# Reshaping a nanobody against a Mesorhizobium DUF982 protein

The starting design is a nanobody (VHH) with no reliably predicted position on its target, a DUF982 domain-containing protein from Mesorhizobium. All structures and binding effects here are computed, not measured.

Target sequence: MAKRTWFYPEVRLLLGRERINVNSLEQAAQILMSDDWPLHDRTCEHAAEMLVKALLGDVDVVEARRAFEAAAKEARILVR

Starting nanobody: QVKLEESGGGLVQAGRSLRLSCAASEHLDSLGLIGWFRQAPGKERESVAVIISSDGSISYADSVKGRFTISRDNAKKTLYLQMNSLKPEDTAVYYCAALTRSPRGPWSWGQGTQVTVSS

In silico complex, binder last:
Amino acid sequence: MAKRTWFYPEVRLLLGRERINVNSLEQAAQILMSDDWPLHDRTCEHAAEMLVKALLGDVDVVEARRAFEAAAKEARILVR
Amino acid sequence: QVKLEESGGGLVQAGRSLRLSCAASEHLDSLGLIGWFRQAPGKERESVAVIISSDGSISYADSVKGRFTISRDNAKKTLYLQMNSLKPEDTAVYYCAALTRSPRGPWSWGQGTQVTVSS
Repeated sequence: MAKRTWFYPEVRLLLGRERINVNSLEQAAQILMSDDWPLHDRTCEHAAEMLVKALLGDVDVVEARRAFEAAAKEARILVR
Repeated sequence: QVKLEESGGGLVQAGRSLRLSCAASEHLDSLGLIGWFRQAPGKERESVAVIISSDGSISYADSVKGRFTISRDNAKKTLYLQMNSLKPEDTAVYYCAALTRSPRGPWSWGQGTQVTVSS
């Protein structure tokens, strides 16, 4: 069984016209690295690095969540 | 949906080397992420090494840095793990795992290959 990879509160996204609630490192990595992610800038690259490092246990889940949230905000898909 | 199949595990003496292979049903460059994970009996599964496909960057768990090398052959759709200087604590089932570029796809996991390191 994997180490704790879930986080709260969830990160809420509007991807296209679909609302997606993200509450785990695995789900965050899946969505961020997908072709549907709208903006692949340095913030996105940093979030990818943080998510991978958190999966490896080298970075706290909370810090990876913050980087993911920042990438969603920069991509203008973060919602309340 | 990507199919993954590990091979190359076995029994090996401490200090020796072993090379694992993971055959994928898709070109590795078409995936978002691919890597190696392991789980020892009675312990939590841990990540070992991963490649982010978009830029080829590689990350290793601290416990294997300097001893293990992840690599890929995209033409053969194969991921490798070269494990040098093996220790008994490396004994585990080793899994290949990947993310596709689909936002809805789950992680894909192989069936695992047993590595046993005797002292």

Numbering runs sequentially along each chain and follows no antibody scheme. CDR1, CDR2 and CDR3 are the binder's variable loops, and the framework supports them. Each design is made from, and compared with, the best so far, called the baseline.

## Design 1

Problem: Binder V50 and S59 lie in CDR2, with no established target contacts. Is predicted binding preserved, improved, or reduced following V50D/S59H?

Solution: Reduced. The binder's position stays uncertain, so contacts cannot explain the loss, and neither replacement is kept.

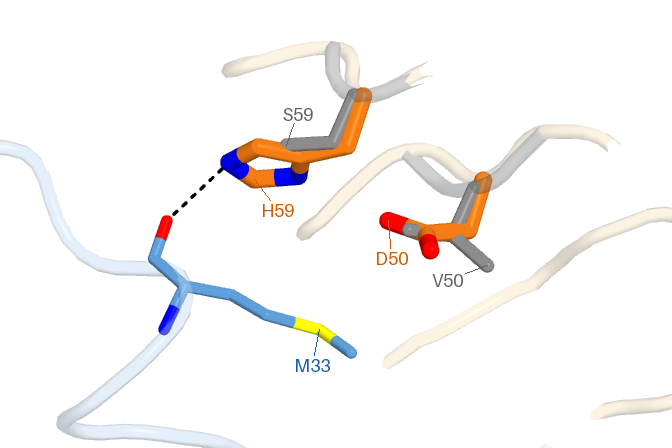
V50D/S59H near target M33, with the old binder overlaid on the new pose (old side chains gray, new ones orange, target residues blue). Throughout, dashed lines are the polar contacts of just the one model drawn; the text goes by what most predictions agree on, which may be fewer bonds.

## Design 2

Problem: V50T keeps the branched shape at the same CDR2 position but adds a hydroxyl. Should it be considered a predicted downgrade from the baseline?

Solution: Yes, a downgrade, so V50 stays. The position may prefer a nonpolar side chain, though there is no dependable pose to confirm this.

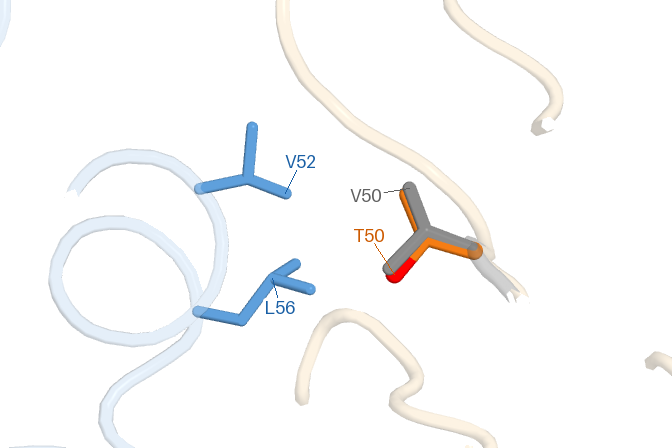
V50T near target V52 and L56, with the old binder overlaid on the new pose.

## Design 3

Problem: Binder T100 lies in CDR3, its partners unknown. Were the binder to carry the smaller alanine of T100A, how would it fare against the target?

Solution: Likely worse than the baseline. The model still cannot place the binder, which leaves the cause open. T100 stays.

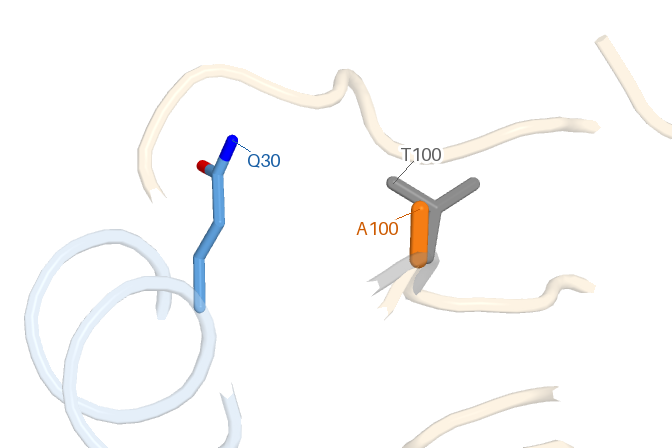
T100A, shown with target Q30.

## Design 4

Problem: L33V shortens a nonpolar CDR1 side chain whose contacts are undetermined. Is modelled binding preserved, improved, or reduced?

Solution: Reduced. Leucine's extra reach may matter, but no trustworthy interface shows why. L33 is retained.

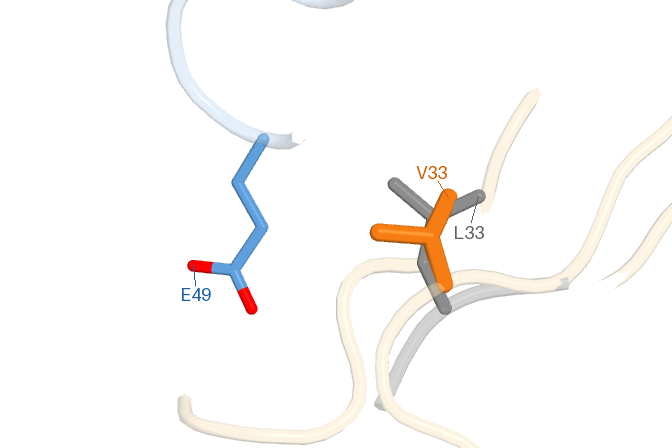
L33V near target E49, with the old binder overlaid on the new pose.

## Design 5

Problem: L99M/R104L makes one CDR3 side chain more flexible and removes the charge of another, neither with known partners. Do the predictions make this a downgrade?

Solution: Yes, a downgrade. The pose remains unresolved and the two effects cannot be separated. The starting design is still the baseline.

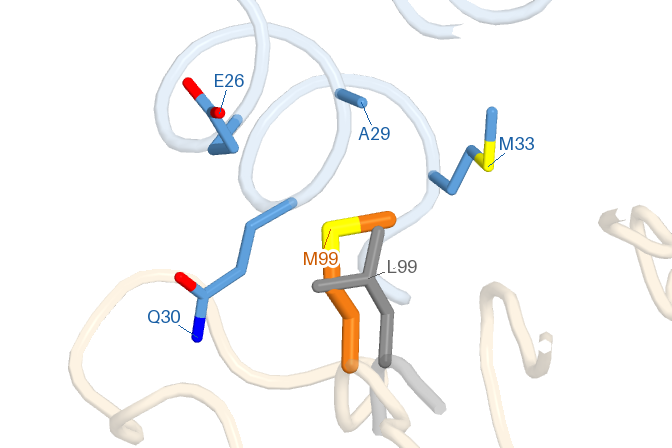
L99M, shown with target E26, A29, Q30 and M33.

## Design 6

Problem: Binder D55 is an acidic CDR2 residue with no assignable contacts. With the nonpolar valine of D55V, how would the binder fare?

Solution: Likely better, and D55V enters the baseline. The binder now takes a credible pose, with V55 resting against target E45. Aspartate there would probably repel that glutamate, so removing the charge may matter as much as adding the packing.

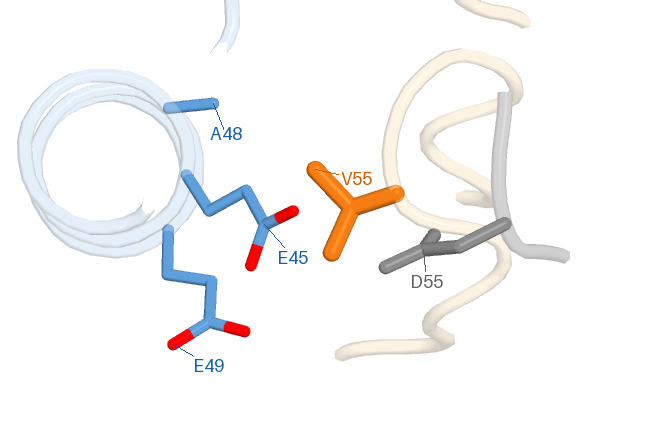
D55V beside target E45, A48 and E49.

## Design 7

Problem: Binder L33 touches target M33, while binder I52 meets target M33, A48, E49 and V52. In CDR3, L99 lies against target A29 and Q30, and R101 holds target D35 through a salt bridge and a hydrogen bond between backbones. Is predicted binding preserved, improved, or reduced following L33V/I52T/L99T/R101P?

Solution: Greatly reduced. The pose becomes uncertain and the set is dropped. Smaller side chains probably weaken the nonpolar packing, and proline has neither arginine's charge nor a backbone NH. The size of the loss cannot be pinned on one replacement.

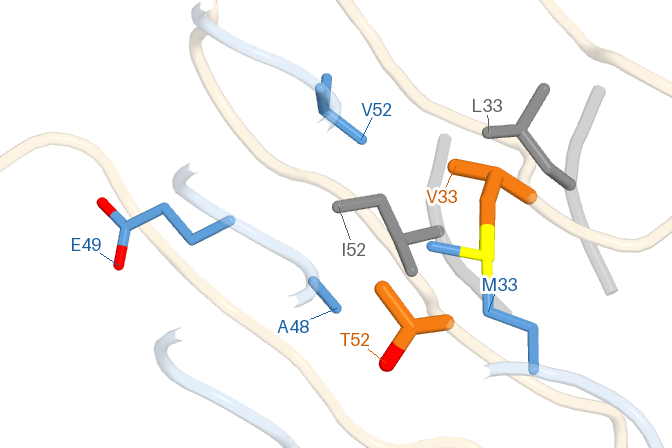
I52T and L33V, shown with target M33, A48, E49 and V52.

## Design 8

Problem: Binder P103, in CDR3, rests on target loop residues S34 and D36. Should P103R be considered a downgrade in modelled binding?

Solution: No, an upgrade, and it is carried forward. R103 forms salt bridges with target E18 and D36, lies along target L15 and I20, and hydrogen-bonds through its backbone to target Q30. A long side chain with a positive tip seems to suit this mixed nonpolar and acidic patch, outweighing some packing lost by binder E44, R104 and W107.

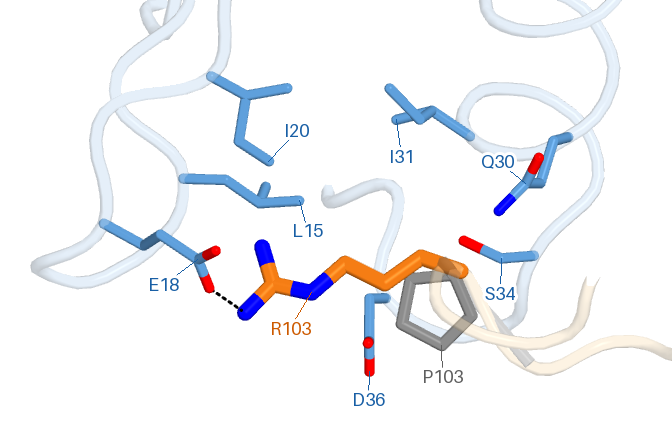
P103R among target L15, E18, I20, Q30, S34 and D36.

## Design 9

Problem: Binder I52 contacts target M33, A48 and V52, and binder S102 grazes target Q30 and S34. Binder R101 pairs with target D35, and binder R103 with target E18 and D36. How would I52M/R101F/S102V/R103Q fare relative to the baseline?

Solution: Likely far worse, so the baseline stands. The binder can no longer be placed reliably. Losing the arginines that face the acidic loop is a plausible cause, although no replacement is tested alone.

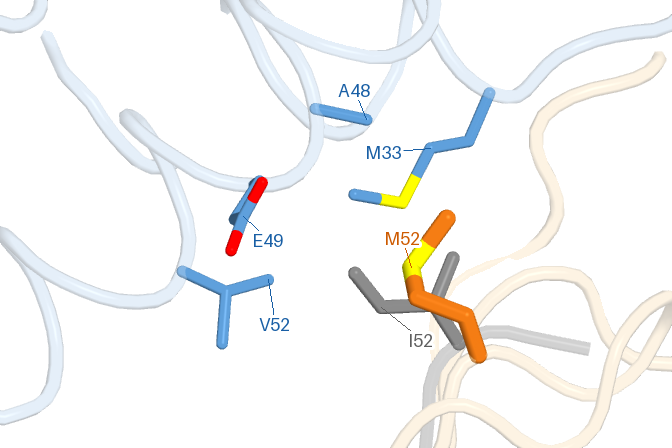
I52M near target M33, A48, E49 and V52, with the variant overlaid on the earlier pose.

## Design 10

Problem: Binder G32, in CDR1, only brushes target M33, while binder I52 sits against target M33, A48 and V52. Is computed binding preserved, improved, or reduced following G32A/I52R?

Solution: Improved, and both join the baseline. A32 packs against target M33, while R52 forms a salt bridge with target E45 and still touches target A48 and V52. Binder S47 gains contact with target L55. Binder R103 trades its salt bridge to target D36 for a backbone hydrogen bond, and binder G105 loses its bond to target Q30. The added methyl, the new charge pair or both may account for the gain.

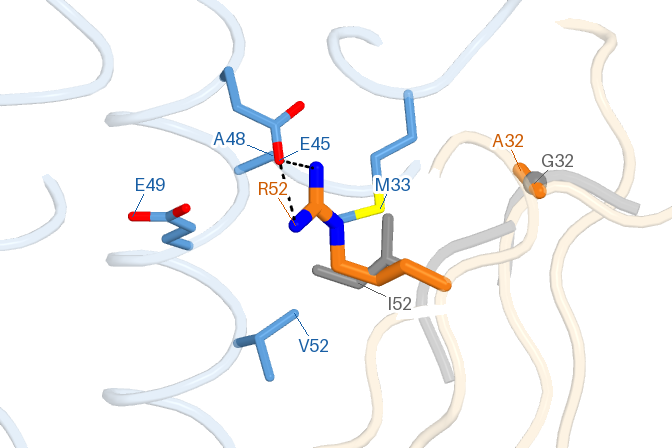
G32A/I52R, shown with target M33, E45, A48, E49 and V52.

## Design 11

Problem: Binder R104, in CDR3, forms a salt bridge with target E18. Should R104Y count as a predicted downgrade?

Solution: No, essentially a lateral move, and the baseline keeps R104. Tyrosine hydrogen-bonds to target E18, while binder R103 recovers its salt bridge with target D36 in place of the backbone bond. These exchanges appear to balance.

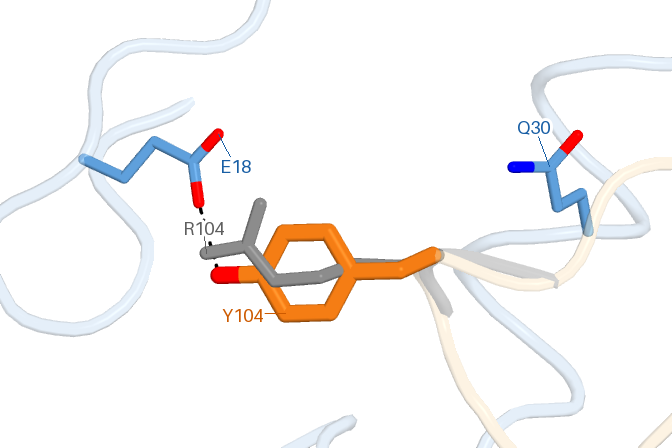
R104Y beside target E18 and Q30.

## Design 12

Problem: Binder W107, in CDR3, lies against target E26 and L55 and hydrogen-bonds to the backbone of that glutamate. Were the binder to carry W107N, how would it fare?

Solution: Likely worse, so W107 stays. Asparagine merely skims target Q30, and amid other shifts, binder S47 and V50 lose their packing against target L55 and V52, respectively. A small amide probably cannot fill the space that the indole ring spans.

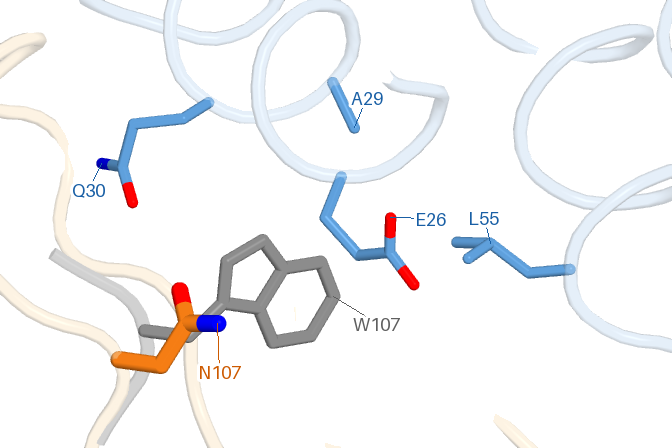
W107N, shown with target E26, A29, Q30 and L55.

## Design 13

Problem: Binder R52 pairs with target E45, while binder R103 pairs with target E18 and also contacts target L15, Q30 and D36. Is predicted binding preserved, improved, or reduced when R52I/R103P restores the original residues?

Solution: Reduced, and the arginines remain. I52 packs against target A48, E49 and V52, and P103 against target D36, but the salt bridges are gone. New contacts from binder S47, V55 and G105 apparently do not compensate. This agrees with Design 8 on R103 without isolating the contribution of R52.

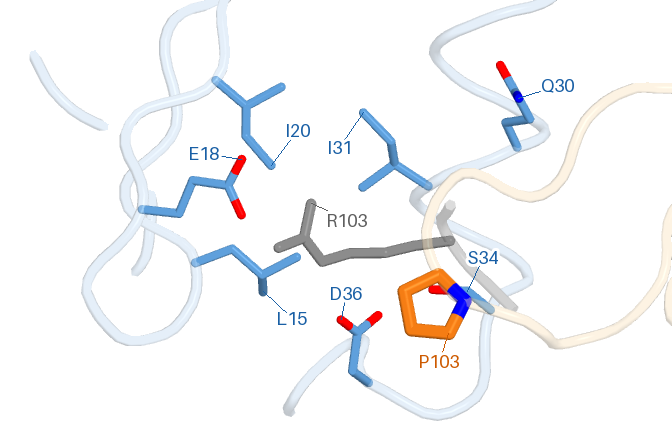
R103P among target L15, E18, I20, Q30, S34 and D36.

## Design 14

Problem: Binder S102 lightly touches target Q30, S34 and D36, and its neighbour R103 engages target L15, E18, Q30 and D36. Is S102A/R103K, which conserves the charge, expected to be a downgrade?

Solution: Yes, a downgrade, and it is set aside. A102 makes only glancing contact. K103 forms salt bridges with target E18 and D36 but lacks arginine's packing against target L15 and its backbone hydrogen bonds. Binder V50 also loses touch with target V52. Charge alone seems insufficient at position 103, though S102A may share the blame.

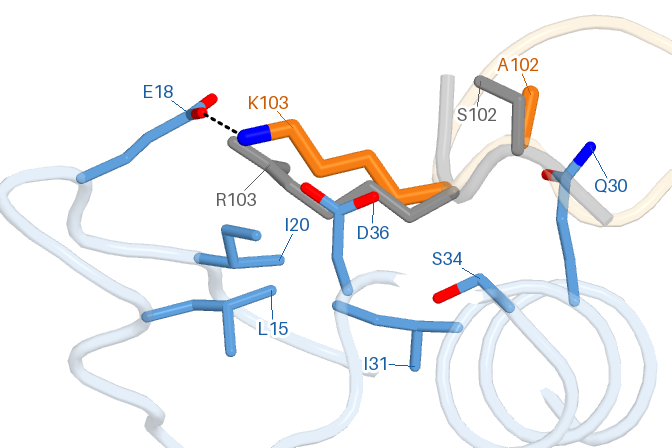
S102A/R103K among target L15, E18, Q30, S34 and D36.

## Design 15

Problem: Binder V50 rests against target V52, and binder G105, in CDR3, just reaches target Q30. How would a binder carrying V50D/G105K fare?

Solution: Likely far worse, with no dependable pose, and neither is kept. Aspartate would press a charge against a nonpolar surface, a reading consistent with Designs 1 and 2. Lysine may also crowd or reshape CDR3.

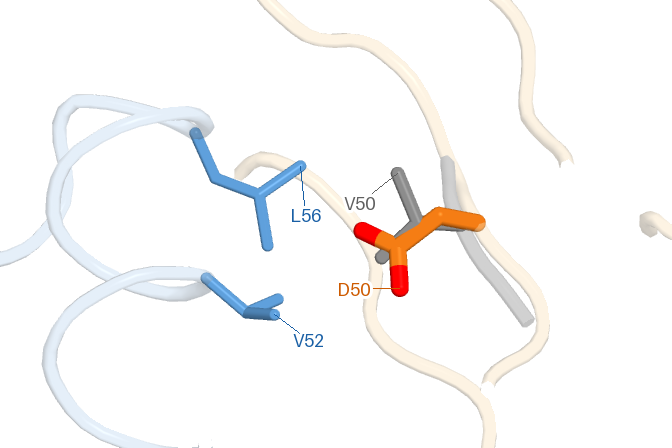
V50D near target V52 and L56, with the variant overlaid on the earlier pose.

## Design 16

Problem: Binder I34 (CDR1), S53 (CDR2) and T100 (CDR3) make no consistent target contact, and P106 (CDR3) only grazes target Q30. Is modelled binding preserved, improved, or reduced following I34V/S53F/T100D/P106G?

Solution: Improved, and all four enter the baseline, though they touch the target no more than before. Elsewhere, binder E44 gains contact with target K3 and a hydrogen bond to the backbone of target R4, and binder L99 reaches target M33. Binder A32 loses its packing against that methionine, and binder R103 loses its packing and backbone bond with target D36. The benefit may come indirectly through loop shape, and no single replacement can be credited.

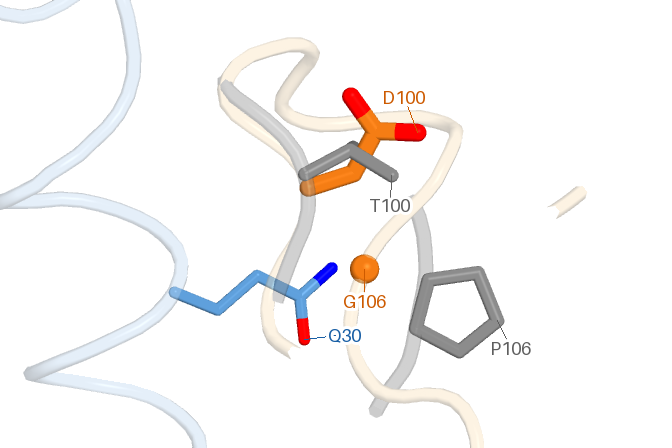
P106G and T100D, shown with target Q30.

## Design 17

Problem: Binder L33 packs against target M33 in the current baseline. Should L33V be considered a predicted downgrade in this setting?

Solution: Yes, a large one, so L33 stays. Valine scarcely reaches target M33. Binder framework residues A61 and D62 lose their contacts with target L56 and D58, although binder E44 and R52 gain some packing. Leucine's length probably helps seat the whole binder, and the result echoes Design 4.

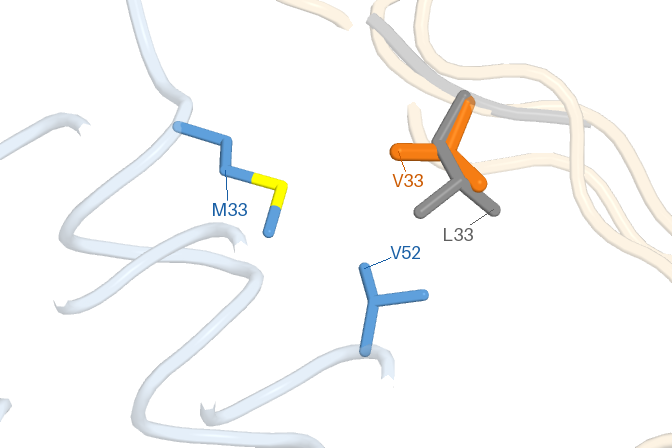
L33V beside target M33 and V52.

## Design 18

Problem: Binder W107 still spans target E26 and L55 and bonds to the glutamate's backbone. Were the binder to carry W107F, which keeps an aromatic ring, how would it fare?

Solution: Likely far worse, and W107 is retained. Phenylalanine touches target E26 but loses the hydrogen bond and the contact with target L55. Binder S102 and G106 gain backbone bonds to target Q30, while binder E44 and D62 lose their bonds to target R4 and D58. Together with W107N, this suggests that the site favors tryptophan's combination of a broad ring and an NH donor.

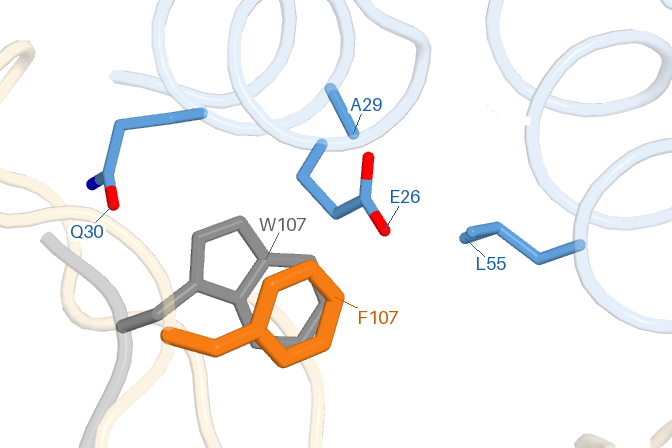
W107F, shown with target E26, A29, Q30 and L55.

## What the target wants from a binder

The best design overall is Design 16, which carries G32A/I34V/I52R/S53F/D55V/T100D/P103R/P106G. It is predicted to bind far better than the start, and its interface is modelled with confidence.

Its sequence: QVKLEESGGGLVQAGRSLRLSCAASEHLDSLALVGWFRQAPGKERESVAVIRFSVGSISYADSVKGRFTISRDNAKKTLYLQMNSLKPEDTAVYYCAALDRSRRGGWSWGQGTQVTVSS

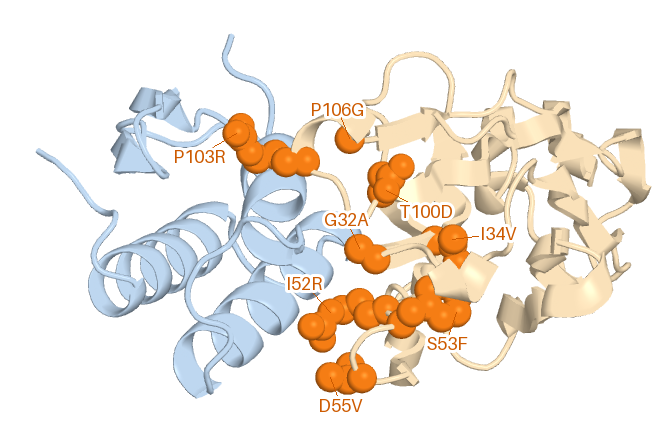
The whole final complex, with the target pale blue, the binder pale orange and side chains that differ from the start as orange spheres.

The predictions favor close nonpolar packing against the target's helices. Binder L33 and L99 cover target M33, binder V50 meets target V52, and binder W107 spans target E26 and L55. Single replacements give the clearest support for leucine at 33 and tryptophan at 107, and also favor valine over threonine at 50. The framework extends the interface, with binder E44 on target K3 and R4, and binder S47, A61 and D62 along target L55, L56 and D58.

Around this packing, the predictions favor arginines facing acidic residues: binder R52 at target E45, binder R101 at target D35, and binder R103 at target E18 and D36. Only the benefit of R103 is shown in isolation. Binder position 55 does better with valine than with aspartate, while position 104 accepts either arginine or tyrosine.

The changes to avoid, on this computed evidence, are shortening binder L33, shrinking W107 even to another aromatic, making position 50 polar or charged, leaving an acid at 55, and stripping away the arginines that face the target's acidic loop.